# Nanobody variants against the Uup C-terminal domain-containing protein

The target is a bacterial ABC transporter Uup C-terminal domain-containing protein.

Target sequence: MERRTLEQLEAALDAVSRDLAPRVEELAQKSTEGALTPEEQREYAEIVRLNDRLSLLKLEAEEFWTMRAAS

Starting nanobody, numbered sequentially rather than by an antibody scheme: EVQLVESGGGVVQPGGSLRLSCAASGYTFRYYIMYWYRQAAGIERELIASITPLGITYYVKSVKGRFTISRDNSENTMYLQMNSLRAEDTGLYYCAKLVRFRLFSLIPSDSDYLYWGQGTLVTVSS

This is the structural model for those sequences.
Amino acid sequence: MERRTLEQLEAALDAVSRDLAPRVEELAQKSTEGALTPEEQREYAEIVRLNDRLSLLKLEAEEFWTMRAAS
Amino acid sequence: EVQLVESGGGVVQPGGSLRLSCAASGYTFRYYIMYWYRQAAGIERELIASITPLGITYYVKSVKGRFTISRDNSENTMYLQMNSLRAEDTGLYYCAKLVRFRLFSLIPSDSDYLYWGQGTLVTVSS
Repeated sequence: MERRTLEQLEAALDAVSRDLAPRVEELAQKSTEGALTPEEQREYAEIVRLNDRLSLLKLEAEEFWTMRAAS
Repeated sequence: EVQLVESGGGVVQPGGSLRLSCAASGYTFRYYIMYWYRQAAGIERELIASITPLGITYYVKSVKGRFTISRDNSENTMYLQMNSLRAEDTGLYYCAKLVRFRLFSLIPSDSDYLYWGQGTLVTVSS
């Protein structure tokens, strides 16, 4: 993966994160209050899974770039 | 109100082990990436490990293979198992969470602000 592509991926993920942050904070508050609807529970579970998966992808991409730069 | 309380620090000999705990309250712990940092005297706090809500982990090179981060979402608690301790591991150990939620943040950026606990002291000396 080229470094420019990694920077584009990071920028895209940052934009997604900024767009979702208010909704995620709202869902977290509702969860604490026990007020999540079944649909909101599903929505949040998907966000958590996406966060884990893409956090790993981002880390692996950074490691791949570092390996290529070193060789 | 967000509270993070570290415990489990102490004095150990080189090669020893310690297990740190971070009890979290005031937010929905299971939704956030959590971090361990440490601070040696005269040095800035440094990230040492992080863990996502579903268990993806990150470690800096200096601790990888010796330290294990874990979490128990039902108990709102994060842990750091520290094995094969060295003198350079001496310092205050802090758990942390982002002030503003940010997805995909296994490594906080320079622009991220964090809530911190009070720290627990780990001293590795013979």

All structures here are computed models, and the binding outcomes drawn from them are predictions, not measurements.

## 1. I56V

Relative to the starting design, the first incumbent, I56V probably binds the same. In the binder's CDR2, valine rests against target Asp52 and Leu56 just as isoleucine does, so the extra carbon seems dispensable. The swap is not kept.

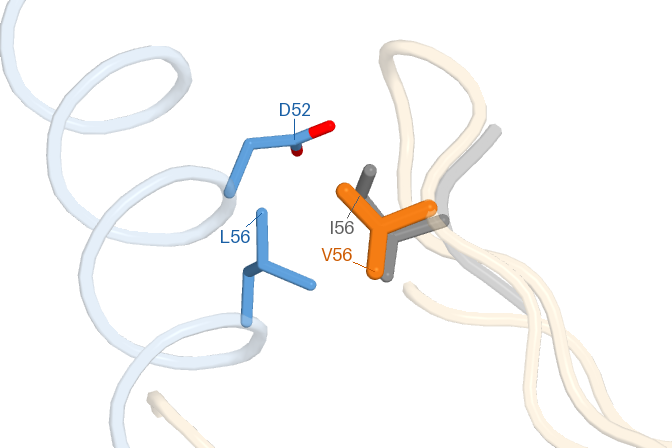
I56V beside target Asp52 and Leu56, with the old side chain gray, the new one orange and target residues blue. Throughout, dashed lines are the polar contacts of just the one model drawn; the description keeps to bonds found in a majority of the models.

## 2. Y31L and S105D

When Y31L and S105D are applied, binding should persist unchanged. In CDR1, leucine keeps tyrosine's contacts with target Ala28 and Tyr44 but trades Ser31 and Val48 for Val24. Binder position 105 in CDR3 only grazes the target as either serine or aspartate, which may be why the added charge is tolerated. The incumbent stays.

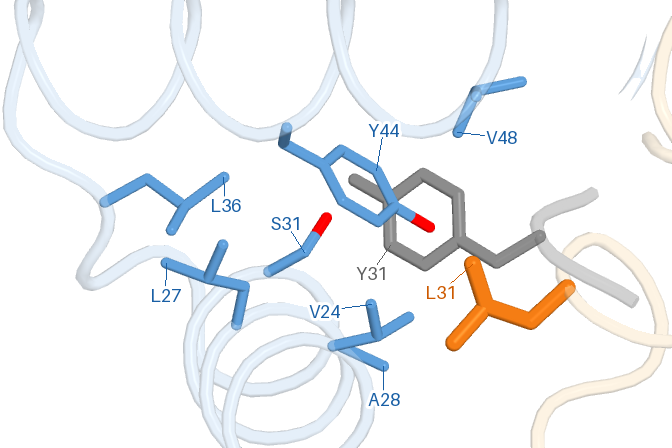
Y31L among target Val24, Ala28, Ser31, Tyr44 and Val48.

## 3. T28S

Introduce T28S and the prediction is no real shift in binding. Thr28 in the binder's CDR1 hydrogen-bonds to target Thr32 and the backbone of target Ala28. Serine bonds instead to target Ser31 and the nearby backbone, suggesting that either small hydroxyl side chain can find a partner here. Threonine remains.

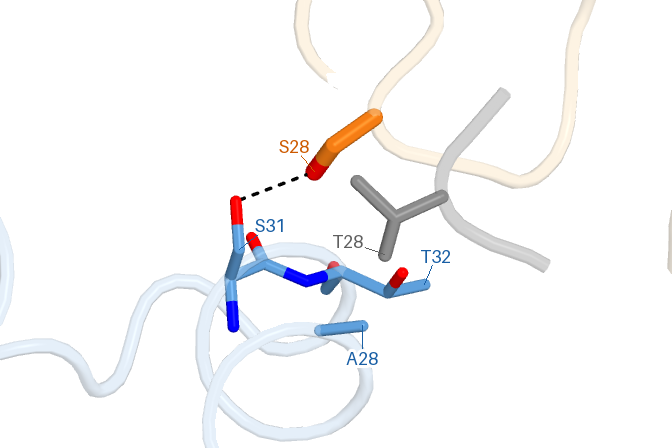
T28S next to target Ala28, Ser31 and Thr32.

## 4. T28S and I33P

Of the incumbent and the T28S, I33P variant, neither is predicted to be the better binder. Serine here preserves threonine's hydrogen bonds to target Ala28 and Thr32. Binder Ile33 only brushes target Asn51 and Ser55, so little seems lost when proline makes no lasting contact. Neither swap is carried forward.

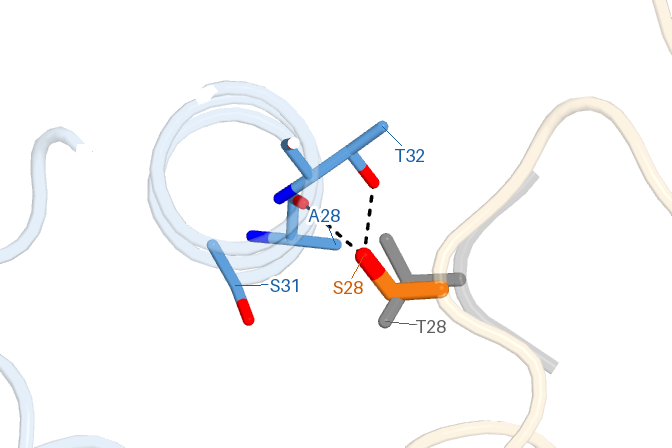
The T28S swap of this pair, with target Ala28, Ser31 and Thr32.

## 5. L103H and L106S

The L103H, L106S variant is predicted to bind far less tightly than the incumbent. In the incumbent's CDR3, Leu103 lies against target Ser17, Leu20 and Asn51, and Leu106 against target Ser55 and Leu59. The variant cannot be placed reliably, so its contacts are unknown. Polar replacements plausibly remove hydrophobic packing, though neither swap can be blamed alone. Both are dropped.

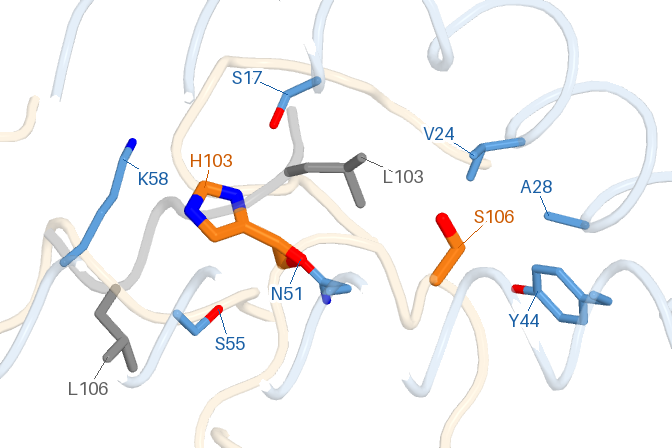
L103H and L106S, with target Ser17, Val24, Asn51, Ser55 and Lys58.

## 6. Y31V

Compared with the incumbent, Y31V probably binds about as well. Of tyrosine's target partners, Ala28, Ser31, Tyr44 and Val48, the shorter valine reaches only Tyr44, while binder Phe104 picks up target Ser17. The contacts do not clearly explain why the smaller footprint costs so little. Tyrosine stays.

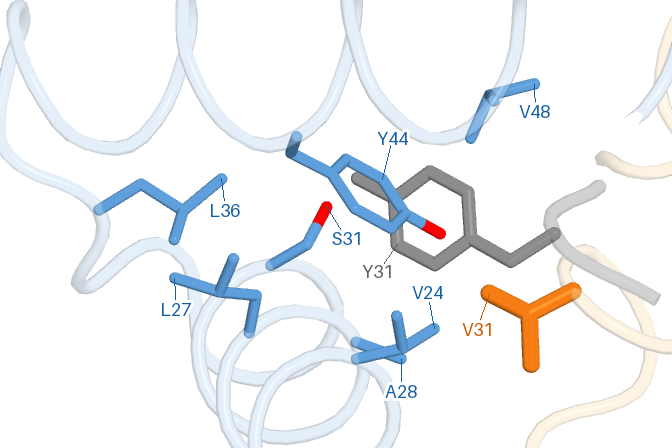
Y31V facing target Ala28, Ser31, Tyr44 and Val48.

## 7. F101R and F104H

With F101R and F104H applied, the hold on the target should weaken. The incumbent's Phe101 covers target Ala21, Val24 and Glu25, while its Phe104 nestles among target Leu13, Val16, Asn51 and Leu54. No dependable pose emerges for the variant. More polar side chains may suit these largely nonpolar patches poorly, but the two effects cannot be separated. The incumbent stands.

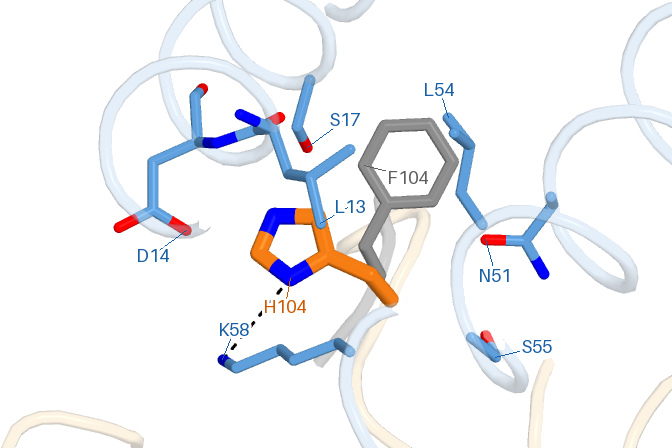
F104H near target Leu13, Ser17, Asn51, Leu54 and Lys58.

## 8. L98G and F101P

Introduce L98G and F101P and the expected result is a decline in binding. Binder Leu98 has no consistent target contact, whereas Phe101 lies along target Ala21, Val24 and Glu25. The variant's placement is too uncertain to give new contacts. Glycine might loosen the base of CDR3, but this pair alone cannot show which swap is responsible. The pair is set aside.

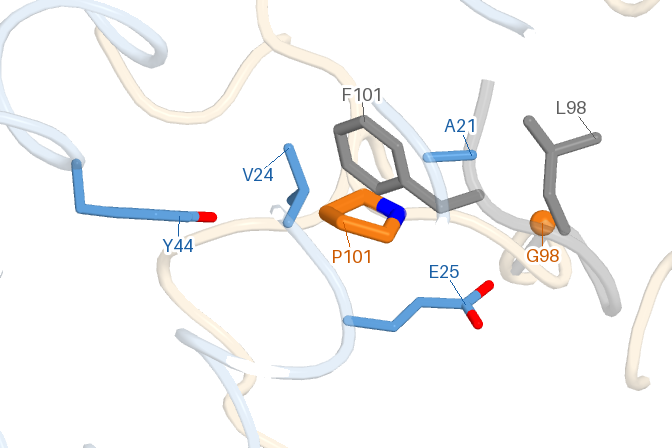
L98G and F101P laid onto the incumbent's pose, with target Ala21, Val24, Glu25 and Tyr44.

## 9. Y31F and P53I

Between the incumbent and the Y31F, P53I variant, the predictions favor neither. Phenylalanine retains target Ala28, Ser31 and Tyr44 and exchanges Val48 for Leu27. In CDR2, isoleucine meets target Val48 as proline does, although binder Leu54 loses its backbone hydrogen bond to target Asp52. The nonpolar packing looks broadly equivalent, and the incumbent stays.

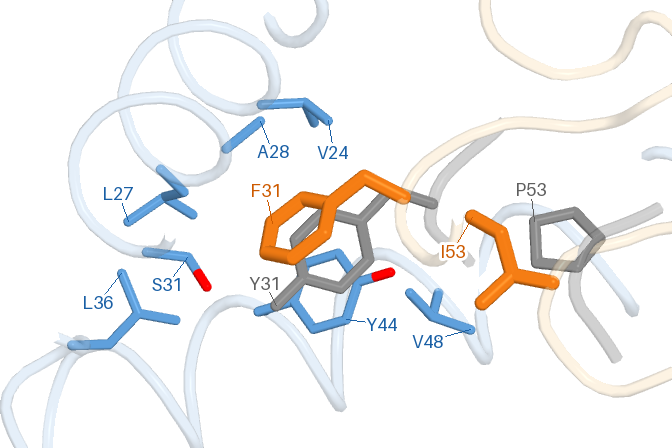
Y31F and P53I, with target Leu27, Ala28, Ser31, Tyr44 and Val48.

## 10. I56V and L106P

The I56V, L106P variant is predicted to bind more tightly and becomes the incumbent. Valine still touches target Asp52 and Leu56, and proline inherits leucine's place against target Ser55 and Leu59. Since I56V alone is neutral, L106P is the likely contributor. Its unchanged partners do not explain the gain; proline may stiffen CDR3 in a suitable shape while keeping a nonpolar surface.

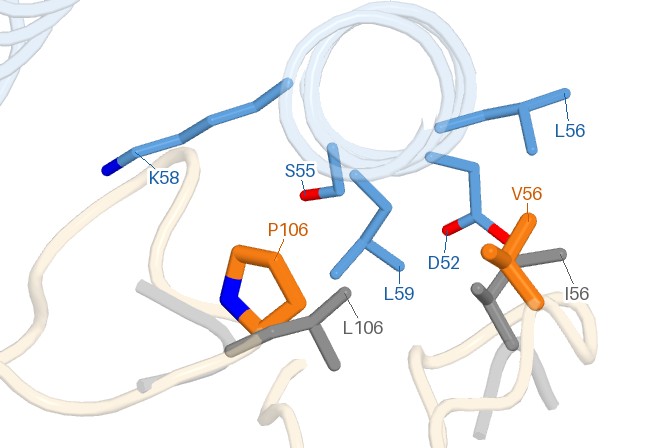
I56V and L106P along target Asp52, Ser55, Leu56, Lys58 and Leu59.

## 11. P106Q

Relative to the new incumbent, P106Q probably binds far worse. Glutamine keeps target Leu59 but gives up Ser55. Nearby, binder Phe104 loses its contact with target Leu50 and its backbone hydrogen bond to target Lys58, suggesting that a flexible, polar residue here unsettles the neighboring loop. Proline is retained.

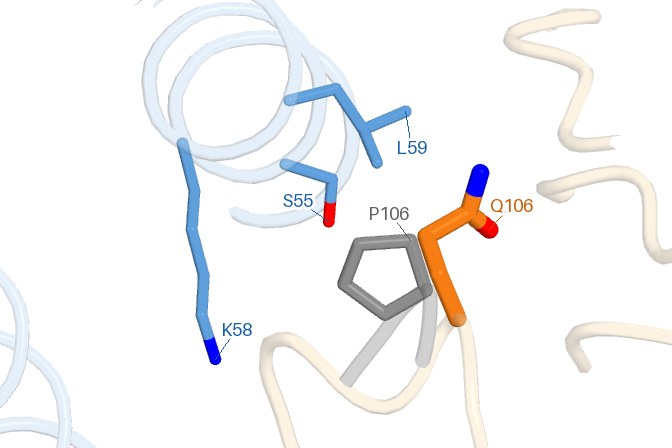
P106Q beside target Ser55, Lys58 and Leu59.

## 12. Y31M and F101P

When Y31M and F101P are applied, binding should strengthen. Methionine holds target Tyr44 and Val48 but not Ser31. Proline meets target Val24 and Glu25, where the incumbent's Phe101 meets only Val24, and binder Leu103 now reaches that valine too. CDR3 may be better seated, though this comparison cannot credit either swap alone. Unlike variant 8, this one has binder Leu98, Val56 and Pro106. It becomes the incumbent.

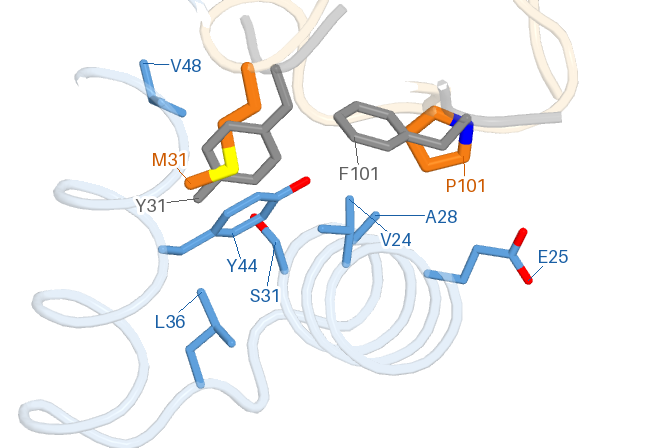
Y31M and F101P, with target Val24, Glu25, Ser31, Tyr44 and Val48.

## 13. T52N and F104L

Introduce T52N and F104L and predicted binding falls steeply. The incumbent's Thr52 hydrogen-bonds to target Asp52, and its Phe104 fills a patch including target Leu13, Val16, Leu50 and Leu54. The variant has no trustworthy pose. Leucine may underfill that patch, asparagine may misplace the hydrogen bond, or both. Neither is kept.

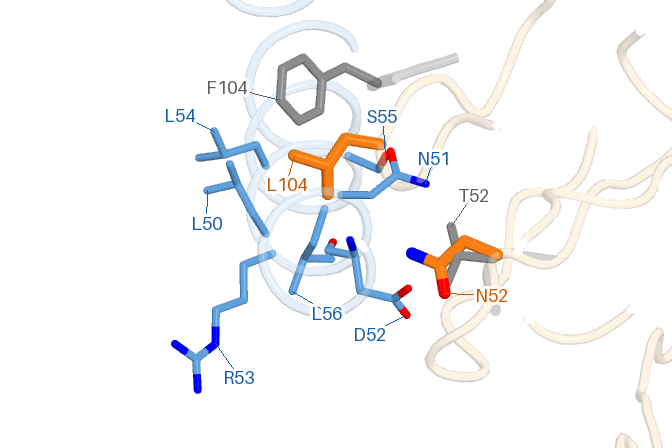
T52N and F104L laid onto the incumbent's pose, with target Leu50, Asn51, Asp52 and Leu54.

## 14. M31W and R100N

Of the incumbent and the M31W, R100N variant, neither is expected to bind better. Tryptophan keeps methionine's contacts with target Tyr44 and Val48, adding Ala45 and a hydrogen bond to Ser31. Asparagine forfeits the salt bridge from binder Arg100 to target Glu25. These changes may cancel, or each may matter little. The incumbent stays.

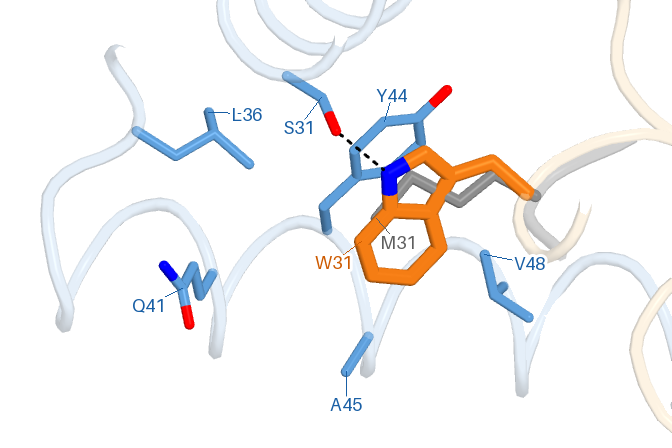
M31W among target Ser31, Tyr44, Ala45 and Val48.

## 15. Y58G

The Y58G variant is computed to bind far less tightly than the incumbent. Tyr58 in the binder's CDR2 leans on target Leu59, which glycine hardly reaches. Binder Met31 also loses target Val48, and Arg100 its salt bridge, although binder Ile107 gains target Glu62. The ring may brace the wider interface, and it is retained.

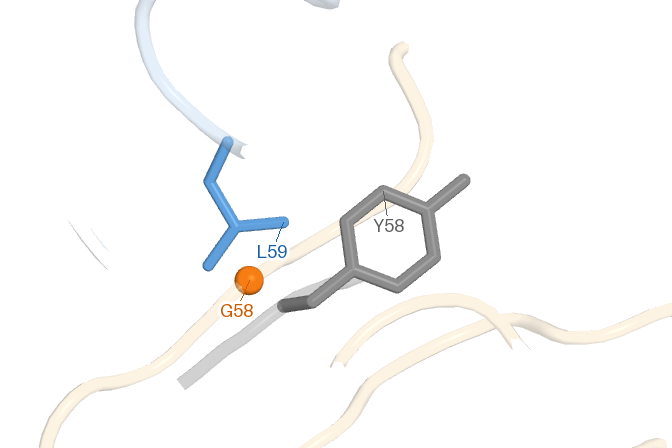
Y58G opposite target Leu59.

## 16. M31V and Y58L

Against the incumbent, the M31V, Y58L variant probably binds far worse. Valine keeps target Tyr44 and Val48, and leucine keeps target Leu59. However, binder Pro106 parts from target Ser55, and binder Ile107 from target Leu59. Since valine at binder position 31 is tolerated in variant 6, suspicion falls on the missing aromatic ring, though Y58L is not tested alone. Both swaps are dropped.

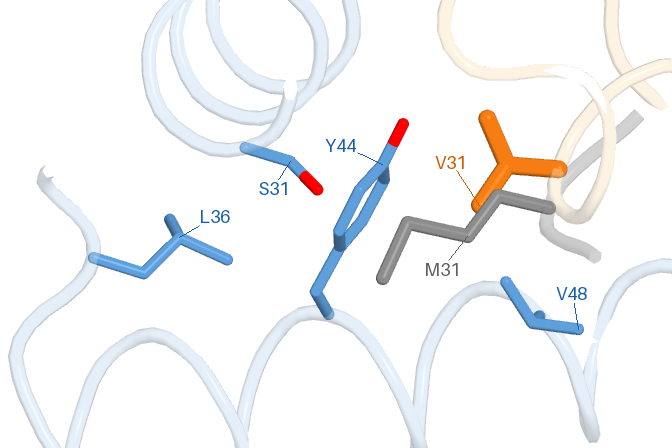
M31V with target Ser31, Leu36, Tyr44 and Val48.

## 17. M31Y and V56L

Once M31Y and V56L are applied, binding should weaken. Tyrosine adds target Ser31 to methionine's contacts. The new leucine stays on target Leu56 but shifts from Asp52 toward Ser55 and Leu59, and binder Gly55 loses its backbone hydrogen bond to target Asp52. Leucine, which branches farther from the backbone than valine or isoleucine, may fit this part of CDR2 poorly. The incumbent stands.

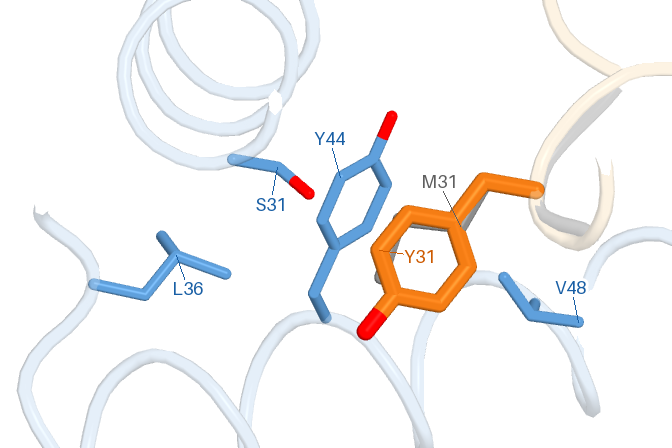
The M31Y swap of this pair, with target Ser31, Leu36, Tyr44 and Val48.

## 18. R102P and L103T

Introduce R102P and L103T and the forecast is a large decline in binding. Binder Leu103 contacts target Leu20, Val24, Ile47 and Asn51, with a backbone hydrogen bond to Ser17; threonine merely skims Ser17 and Asn51. Proline settles against target Val24 and Asn51, whereas arginine only grazes Asp14 and Ser17. The loop appears to shift and lose a hydrophobic anchor, through either swap or both. Neither is kept.

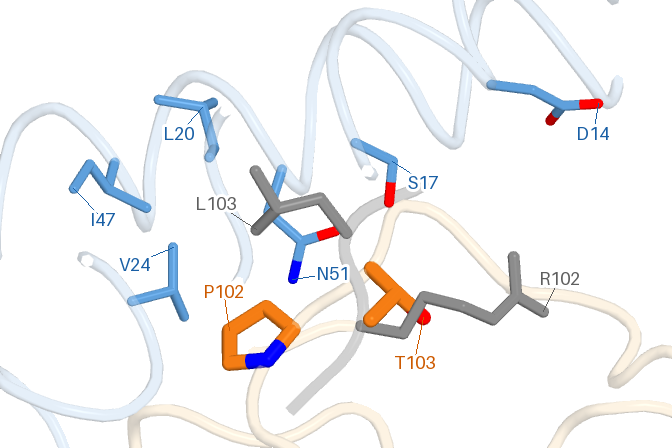
R102P and L103T, with target Asp14, Ser17, Leu20, Val24, Ile47 and Asn51.

## 19. M31Y

Of the incumbent and the M31Y variant, the better predicted binder is the variant, which takes over. Tyrosine keeps target Tyr44 and Val48 and adds Ser31, while binder Ile107 loses target Leu59. The broader coverage may help in this background, although the starting design is indifferent to Y31V. The result also points to V56L as the liability in variant 17, and to F101P as the benefit in variant 12.

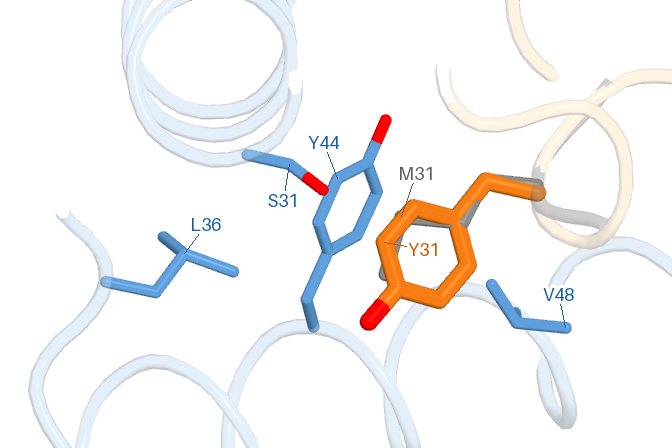
M31Y beside target Ser31, Leu36, Tyr44 and Val48.

## What this target wants from a binder

The best design overall is variant 19, which carries I56V, F101P and L106P and is predicted to bind far better than the start, with a confidently modeled interface.

Final sequence: EVQLVESGGGVVQPGGSLRLSCAASGYTFRYYIMYWYRQAAGIERELIASITPLGVTYYVKSVKGRFTISRDNSENTMYLQMNSLRAEDTGLYYCAKLVRPRLFSPIPSDSDYLYWGQGTLVTVSS

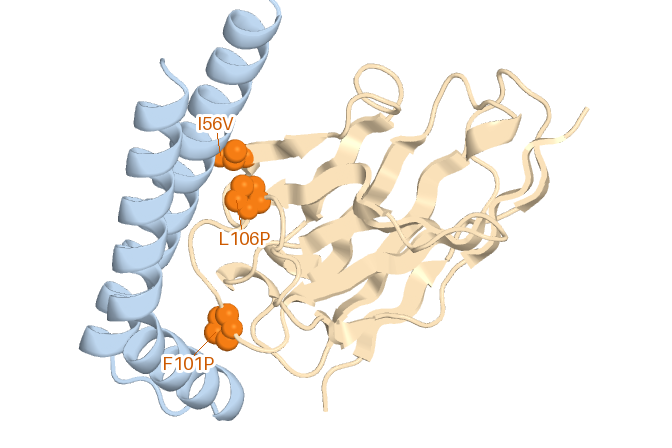
The final complex, with the target pale blue, the binder pale orange and the I56V, F101P and L106P side chains as orange spheres.

The predictions favor large hydrophobic CDR3 side chains against the target's helices: binder Leu103 on target Leu20, Val24 and Ile47, and binder Phe104 on target Leu13, Val16, Leu50 and Leu54. Their backbones hydrogen-bond to target Ser17, Asn51 and Lys58. Flanking prolines at binder positions 101 and 106 are preferred, perhaps because they hold this loop in shape.

In CDR2, the predictions favor aromatic Tyr58 on target Leu59, valine or isoleucine at binder position 56, and intact hydrogen bonds from binder Thr52 and the Leu54 and Gly55 backbones to target Asp52. CDR1 is more forgiving: position 28 accepts threonine or serine, and position 31 takes several nonpolar or aromatic residues, with tyrosine ahead of methionine.

The models argue against removing the binder's Tyr58 ring, or placing glutamine at position 106 or leucine at position 56. Replacing binder Leu103 or Phe104 is also best avoided: every such variant is predicted to bind worse, although each carries a second swap.